Our target is an anti-sigma factor antagonist from Planctomycetota, or possibly one domain of it, and our starting design is a helical minibinder of 94 residues.

Target sequence: MVVLELSGDIDLHRSVDLRSSLLETLGEQPAVTVINMREVGFMDSSGLATLVEAMQLSRRYGGQLKLVGISRRVRSIFEISRLDKIFQIYDNEAEALSG

Starting design: SSLAEEFEKYLGEAFAILFSDPEIDPDSPEFKAFLDALVNLNRGIFEVIEAAKKKGKKPSAEDFAGLLPEELENFMKAANALLKKVLEEREANQ

The predicted pose of the binder on its target:
């Protein structure tokens, strides 16, 4: 299991670094990748698309991508875009590990 | 208008399509194709930005249109196919 910690507002420029970190991590093909979003206040469409790419890459090698700590505000963005239906979203790492 | 702002506009419009119809089936081939096209466009945007950083230049909105024409066209086709599928299903259910 690998945990990535995100913080702040994720816009296009911040998504560049996020994408680089995700590609490096997923290149090692961990069985479970947890993205901790507890410190994320906002995420725009580029950040959302980057998470979709990461989920697709994980599925390609049979891994799982799990999101934890999503604020109510960020959760609403996922629900509005229907992305909540394709991601595994949990309140915390303990829940993500038991699912 | 910065390149980043133009890309945010295109990606935002993609998510507005998803938001406009709560009946979209996330397991449908059309939805999956739309997500694939979105990811490909997003990847192209990052490649353009990274190339511009290496040159020490800020690419213009005019460069955007010339750099990702296939990705933009494929995105628009996939978005239109998804919308057509949703509209056909709504009419069939009446």
């Amino acid at each position: 299991m690998v945990v990535l910690e995100l913080s702040g507002d994720i816009d296009l420029h911040r998504s560049v670094d996020l994408r680089s970190s995700l590609l490096e991590t997923l290149g090692e093909q961990p069985a479970v990748t947890v993205i901790n979003m507890r410190e994320v206040g906002f995420m725009d469409s580029s950040g959302l698309a980057t998470l979709v790419e990461a989920m697709q890459l994980s599925r390609r090698y049979g891994g799982q991508l799990k999101l934890v700590g999503i604020s109510r505000r960020v959760r609403s963005i996922f629900e509005i875009s229907r992305l909540d239906k394709i991601f595994q979203i949990y309140d915390n790492e303990a829940e993500a590990l038991s699912g | 208008s910065s390149l980043a702002e133009e890309f945010e506009k295109y990606l935002g419009e993609a998510f507005a399509i998803l938001f406009s119809d709560p009946e979209i089936d996330p397991d449908s081939p059309e939805f999956k194709a739309f997500l694939d096209a979105l990811v490909n466009l997003n990847r192209g945007i990052f490649e353009v930005i990274e190339a511009a950083k290496k040159k020490g230049k800020k690419p213009s909105a005019e460069d955007f249109a010339g750099l990702l024409p296939e990705e933009l066209e494929n995105f628009m086709k996939a978005a239109n196919a998804l919308l057509k599928k949703v509209l056909e299903e709504r009419e069939a259910n009446q």

How does this design sit on the target? We cannot say, because the modelling finds no placement it can trust. From here, each candidate adds mutations to the running best binder and is compared with it. Every structure is a model, and every effect on binding comes from a computed interface score rather than an experiment.

## Candidate 1

We begin with Phe15 to Tyr in the binder's first helix and Phe46 to Met in its second, and the candidate is about level by the score. The added hydroxyl and the more flexible side chain leave the placement uncertain, so there are no reliable contacts to interpret. We keep the starting design.

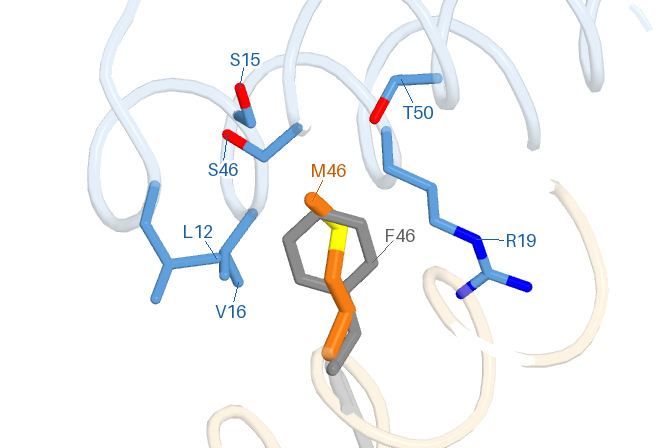
Phe46 to Met near target Leu12, Ser15, Val16 and Arg19, with the old side chain gray, the new one orange and the target's residues blue. These views use one predicted model apiece and draw its polar contacts as dashes; the text counts only contacts that most of the models share.

## Candidate 2

Phe46 to Leu, on its own, gives a better predicted binder. The design now has a credible pose, with Leu46 lying against the target's Ser15, Val16 and Arg19. A compact, branched hydrocarbon plausibly fits this helical surface more easily than a rigid ring. This becomes the running best.

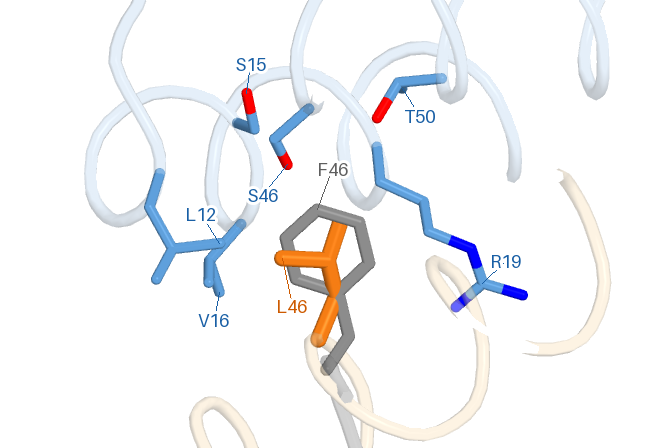
Phe46 to Leu, shown with target Leu12, Ser15, Val16 and Arg19.

## Candidate 3

Next come Asp21 to Met, in the loop between those helices, and Lys53 to Arg, in the second helix. The pair is superior by the score. Residue 21 only grazes target Arg82 in either form. Arg53 keeps lysine's salt bridge to target Asp17, while its broader head adds a hydrogen bond to the backbone of His13, and it packs against His13 and Val16. Binder Gly12 also gains a backbone hydrogen bond to target Ser45. We cannot divide the credit, and both mutations go forward.

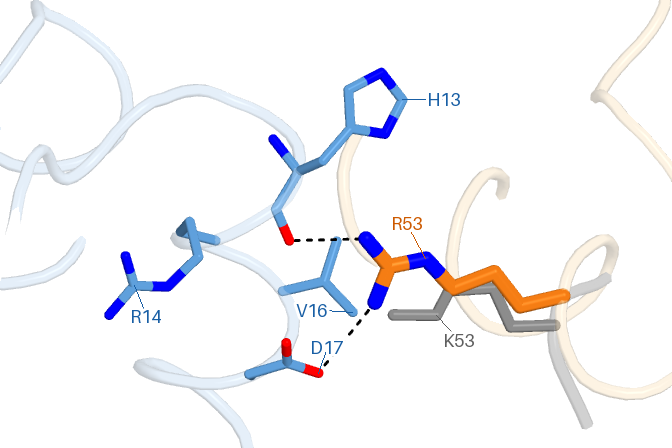
Lys53 to Arg beside target His13, Arg14, Val16 and Asp17.

## Candidate 4

Here Glu8 to Asn and Phe19 to Ser in the first helix join Asp36 to Asn and Ile49 to Val in the second. The result is a better predicted binder.

Glu8 holds a negative charge close to the target's Asp44, whereas neutral Asn8 hydrogen bonds to that residue, as well as to Ser45 and the backbone of Ser46. Ser19 gives up packing on target Ser81, stays against Ile80 and makes a backbone hydrogen bond to Arg82. Asn36 preserves a hydrogen bond to target Gln56, and the smaller Val49 keeps target Val16 but leaves Leu12. Relief of charge repulsion may contribute, though nothing here isolates it. All four mutations enter the running best.

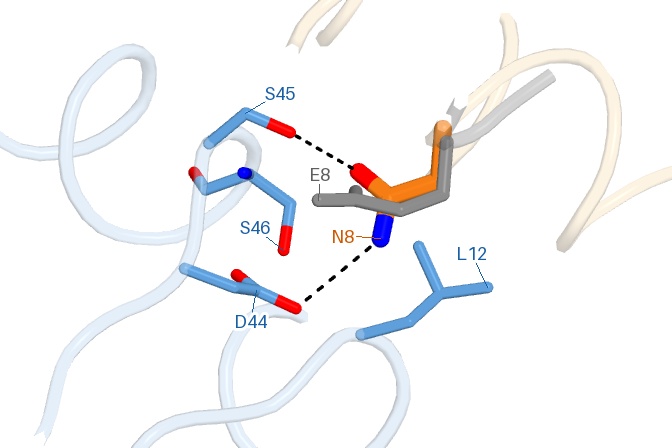
Glu8 to Asn among target Leu12, Asp44, Ser45 and Ser46.

## Candidate 5

With Asn8 to Asp, the design is essentially unchanged by the score. Asp8 puts a negative charge back beside target Asp44 and loses the hydrogen bonds to Asp44 and Ser46, while holding on to Leu12 and Ser45. New packing by binder Leu18 on target Ser81 and binder Leu38 on target Ala49 may compensate. Asn8 stays.

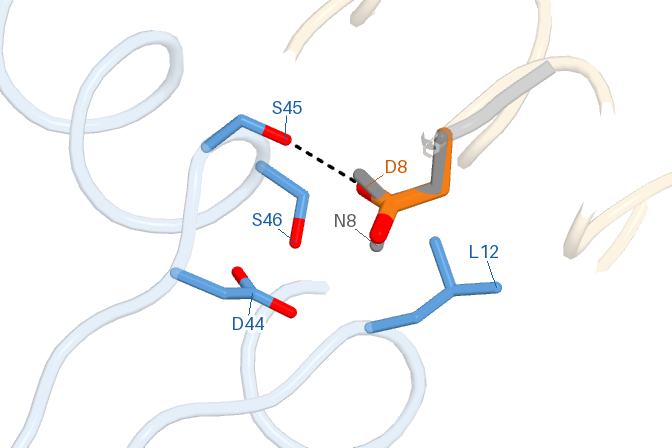
Asn8 to Asp, with target Leu12, Asp44, Ser45 and Ser46.

## Candidate 6

Leu46 to Phe together with Arg53 to Phe makes a poorer predicted binder. Phe53 cannot form arginine's salt bridge to target Asp17 or its hydrogen bond to His13, and finds no lasting contact. Phe46 extends its reach to target Leu12 and Ser46, but its binder neighbours Arg43 and Glu47 lose their hold on target Arg19. Touching more of the target need not mean fitting it better. We keep neither mutation.

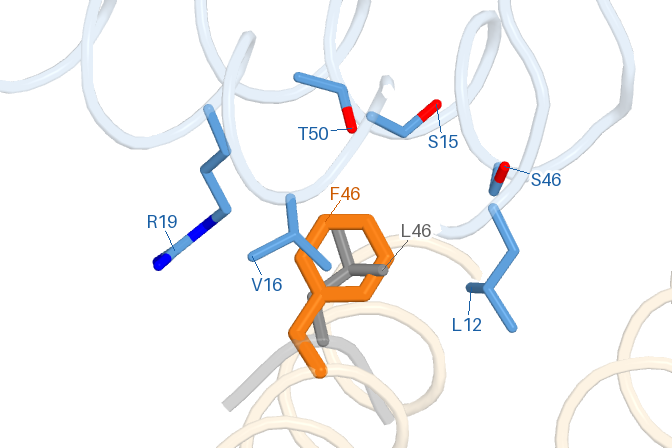
Leu46 to Phe against target Leu12, Ser15, Val16, Arg19 and Ser46.

## Candidate 7

Now take Phe15 to Leu and Arg53 to Lys, which leave predicted binding about the same. Leu15 still meets the target's Ser45, Leu48 and Ser81, but no longer Ala49 or Leu83. Lys53 retains only the salt bridge to target Asp17. This suggests that a hydrophobic side chain at 15 and a positive charge at 53 matter more than their exact shapes. The running best stands.

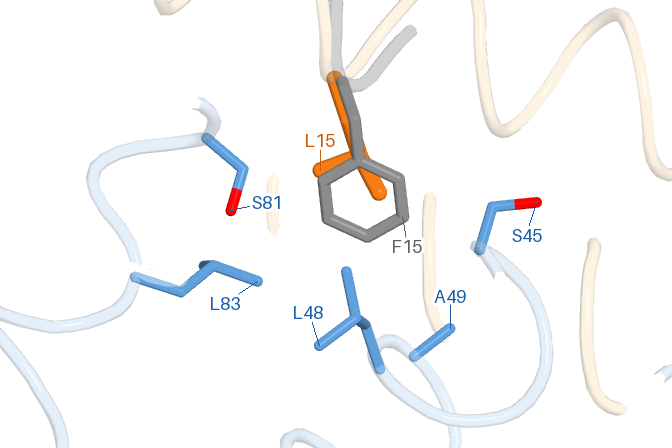
Phe15 to Leu near target Ser45, Leu48, Ala49, Ser81 and Leu83.

## Candidate 8

Phe31 to Lys and Asn36 to Leu, both in the second helix, are together inferior by the score. Phe31 rests on the target's hydrophobic Ile86, a contact that charged Lys31 does not sustain. Leu36 has no polar group to continue the hydrogen bond to target Gln56, and merely brushes it. Either loss could be responsible, and we drop both mutations.

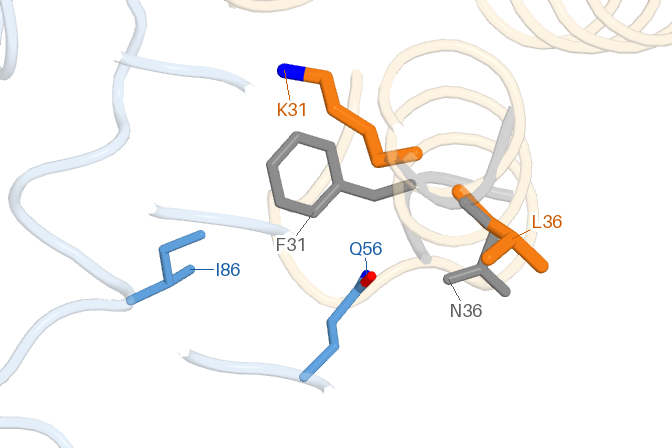
Asn36 to Leu and Phe31 to Lys, with target Gln56 and Ile86.

## Candidate 9

Combining Val39 to Glu with Leu46 to Val gives a far poorer predicted binder. Val39 packs against the target's Val52 and Glu53. Glutamate loses Val52 and brings like charge up to Glu53, although it gains a salt bridge to Arg60. The shorter Val46 no longer reaches target Ser15, and binder Leu35 also comes off target Val52. Repulsion and thinner packing probably outweigh the new salt bridge. The running best is retained.

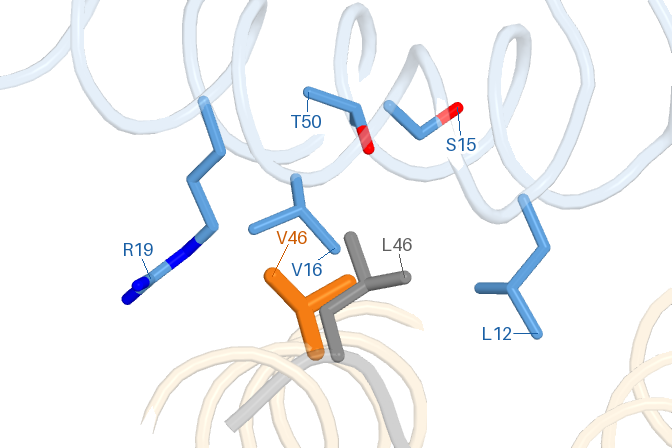
Leu46 to Val, shown with target Leu12, Ser15, Val16 and Arg19.

## Candidate 10

For Glu5 to Asn, in the first helix, with Phe31 to His, the outcome is roughly a tie by the score. Residue 5 hardly meets target Leu12 before or after. His31 keeps only a glancing contact with target Ile86, so close packing there seems dispensable in this design. Neither mutation is adopted.

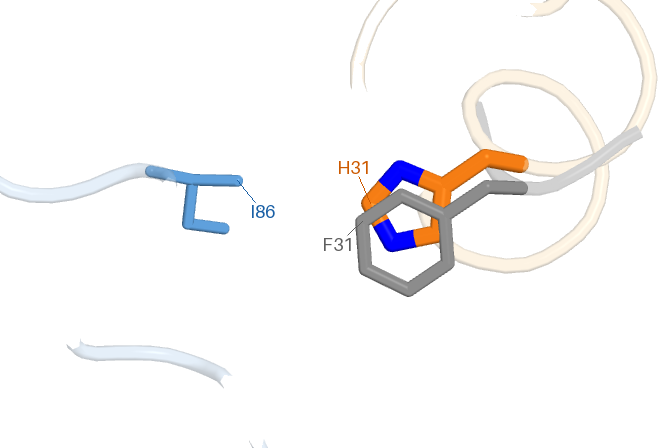
Phe31 to His beside target Ile86.

## Candidate 11

Glu6 to Leu in the first helix and Glu50 to Leu in the second produce a design that is superior by the score. Residue 6 has no persistent target contact either way. Leu50 gives up glutamate's hydrogen bond to target Ser20 but stays on Val16, plausibly a better partner for a hydrocarbon. Removing two negative charges may also help near the target's acidic residues.

Elsewhere, binder Glu5 gains a hydrogen bond to target His13, and binder Ser19 and Leu38 settle against target Ser81 and Ala49, respectively. Asn8 loses its bonds to target Ser45 and Ser46. The cause of the gain remains open, and both leucines join the running best.

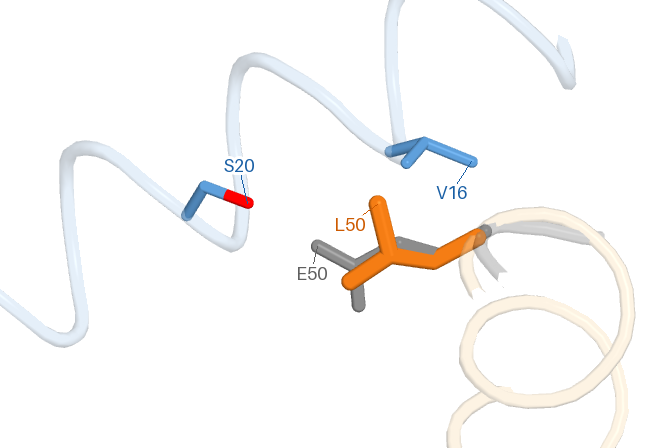
Glu50 to Leu near target Val16 and Ser20.

## Candidate 12

We return to Asn8 to Asp, and in this background it is a poorer predicted binder. Asn8 packs on target Leu12 and hydrogen bonds to Asp44, while Asp8 loses both and only skims Ser45. Binder Glu5 also lets go of target His13. The same mutation was neutral earlier, so its cost apparently depends on whether the surrounding interface can accommodate the charge. We keep Asn8.

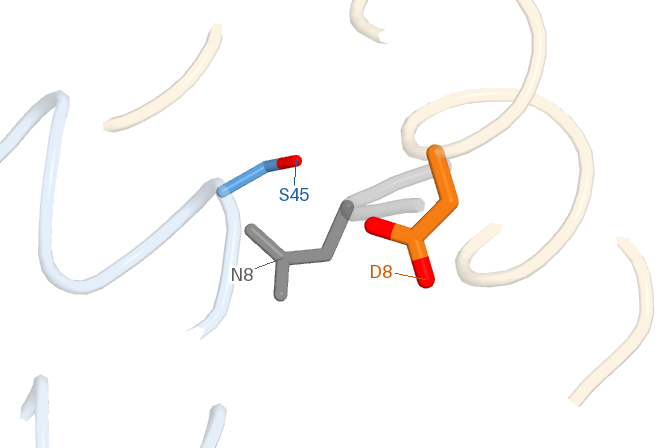
Asn8 to Asp near target Ser45, with the old binder laid onto the new pose.

## Candidate 13

This candidate carries Glu5 to Leu, Ile24 to His in the loop, and Arg43 to Glu and Glu47 to Val in the second helix. It is inferior by the score. Leu5 loses target Leu12 and His13, and His24 trades a backbone hydrogen bond to target Arg82 for packing. Glu43 turns repulsion from target Arg19 into a salt bridge, but lies near the like charge of target Glu53, while Val47 abandons the existing bridge to Arg19. The bridge has in effect just moved, with losses around it. Nothing is carried forward.

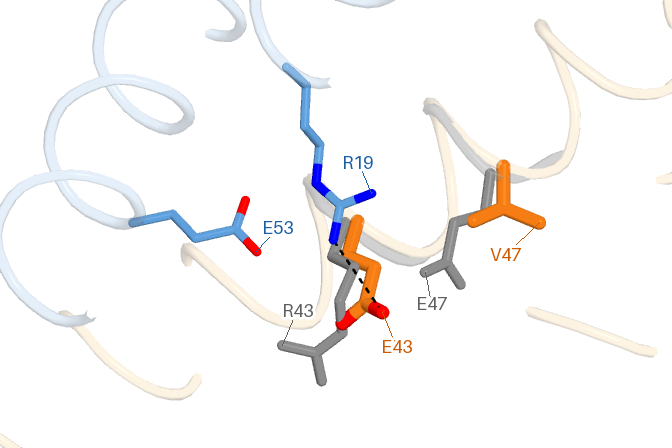
Arg43 to Glu and Glu47 to Val, with target Arg19 and Glu53.

## Candidate 14

Glu47 to Trp alone yields a poorer predicted binder. The salt bridge to target Arg19 disappears, and the large ring finds no stable partner. More distant contacts shift too, with binder Met21 losing its backbone hydrogen bond to target Arg82. As a single mutation, this is our clearest evidence that an acid suits position 47, so Glu47 remains.

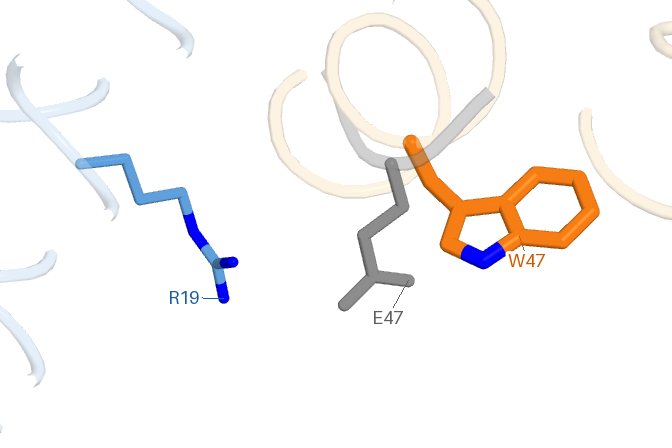
Glu47 to Trp beside target Arg19.

## Candidate 15

Pro26 to Trp, in the loop, paired with Leu46 to Ser, is inferior by the score. Trp26 keeps proline's contact with target Lys85 and adds Ile86. Small, polar Ser46, however, leaves target Ser15 and scarcely reaches Val16 and Arg19, and binder Glu47 loses its salt bridge. The lost packing is a likely cause, though replacing proline could also loosen the loop. We keep the running best.

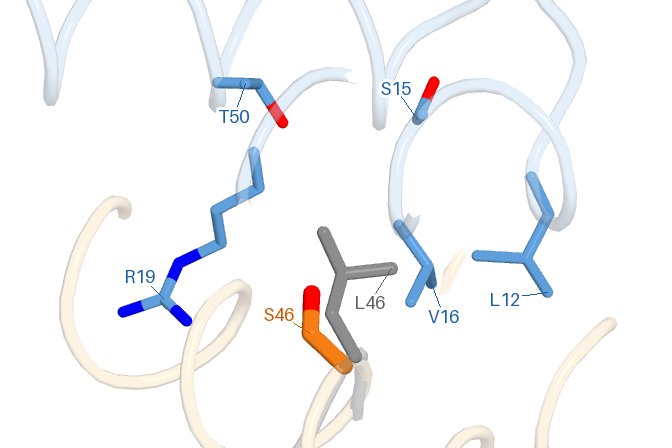
Leu46 to Ser, shown with target Leu12, Ser15, Val16 and Arg19.

## Candidate 16

Together, Asn8 to Asp, Phe15 to Leu, Leu38 to Val and Leu46 to Gln are far inferior by the score. Asp8 bonds to target Ser45 and Ser46 but sets like charge beside Asp44. Leu15 lies on target Ser45 and Leu48 instead of Ser81 and Leu83, and Val38 all but loses target Ala49. Gln46 keeps leucine's packing partners and adds hydrogen bonds to target Ser46 and Thr50. Those bonds may not repay the cost of burying an amide, but any of these mutations could contribute. None is kept.

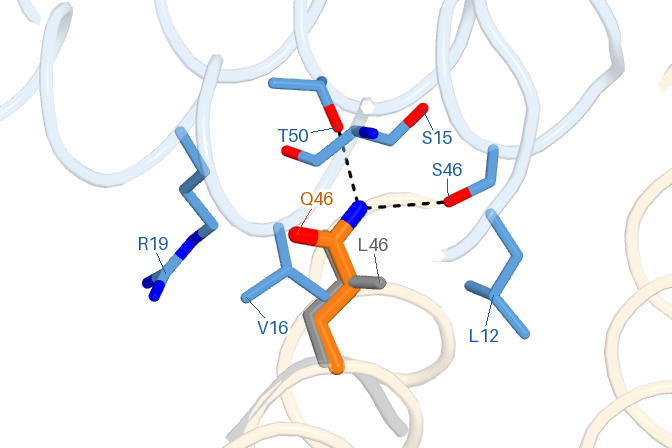
Leu46 to Gln among target Ser15, Val16, Arg19, Ser46 and Thr50.

## The resulting design

The overall best is candidate 11, a far better predicted binder than the start, with a confidently modelled interface. It carries Leu6, Asn8, Ser19, Met21, Asn36, Leu46, Val49, Leu50 and Arg53.

Final design: SSLAELFNKYLGEAFAILSSMPEIDPDSPEFKAFLNALVNLNRGILEVVLAARKKGKKPSAEDFAGLLPEELENFMKAANALLKKVLEEREANQ

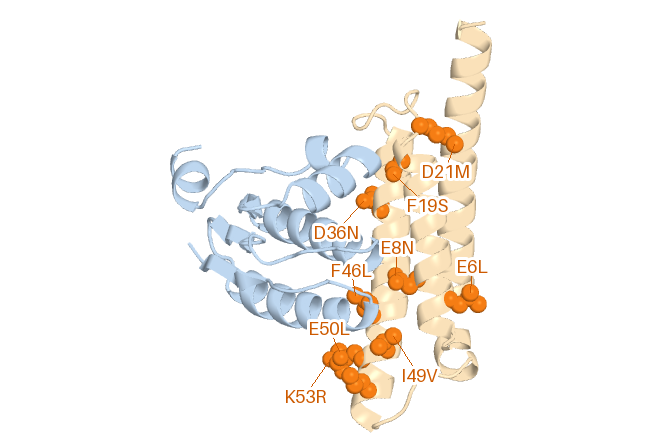
The whole final complex, with the target pale blue, the binder pale orange and side chains that differ from the start as orange spheres.

So what does this target want? The predictions favor hydrophobic cover for its Val16, supplied by binder Leu46, Val49 and Leu50. Leucine suits position 46: it beats phenylalanine directly, and candidates with smaller or polar residues there do worse, though always alongside other mutations. Further nonpolar packing comes from binder Phe15 and Leu35 on target Leu83, Leu38 on Ala49, and Val39 on Val52.

Around that core, the predictions favor matched polar partners: a positive residue at binder 53 for target Asp17, an acid at 47 for Arg19, and a neutral amide at 8 for Asp44. Binder Asn36 and Asn42 hydrogen bond to target Gln56 and Thr50, and the loop's backbone holds target Arg82, though these roles are not tested in isolation. The models argue against acids facing the target's Asp44 or Glu53, against shrinking the hydrophobic core, and against exchanging a salt bridge for a bulky ring with nothing to rest on.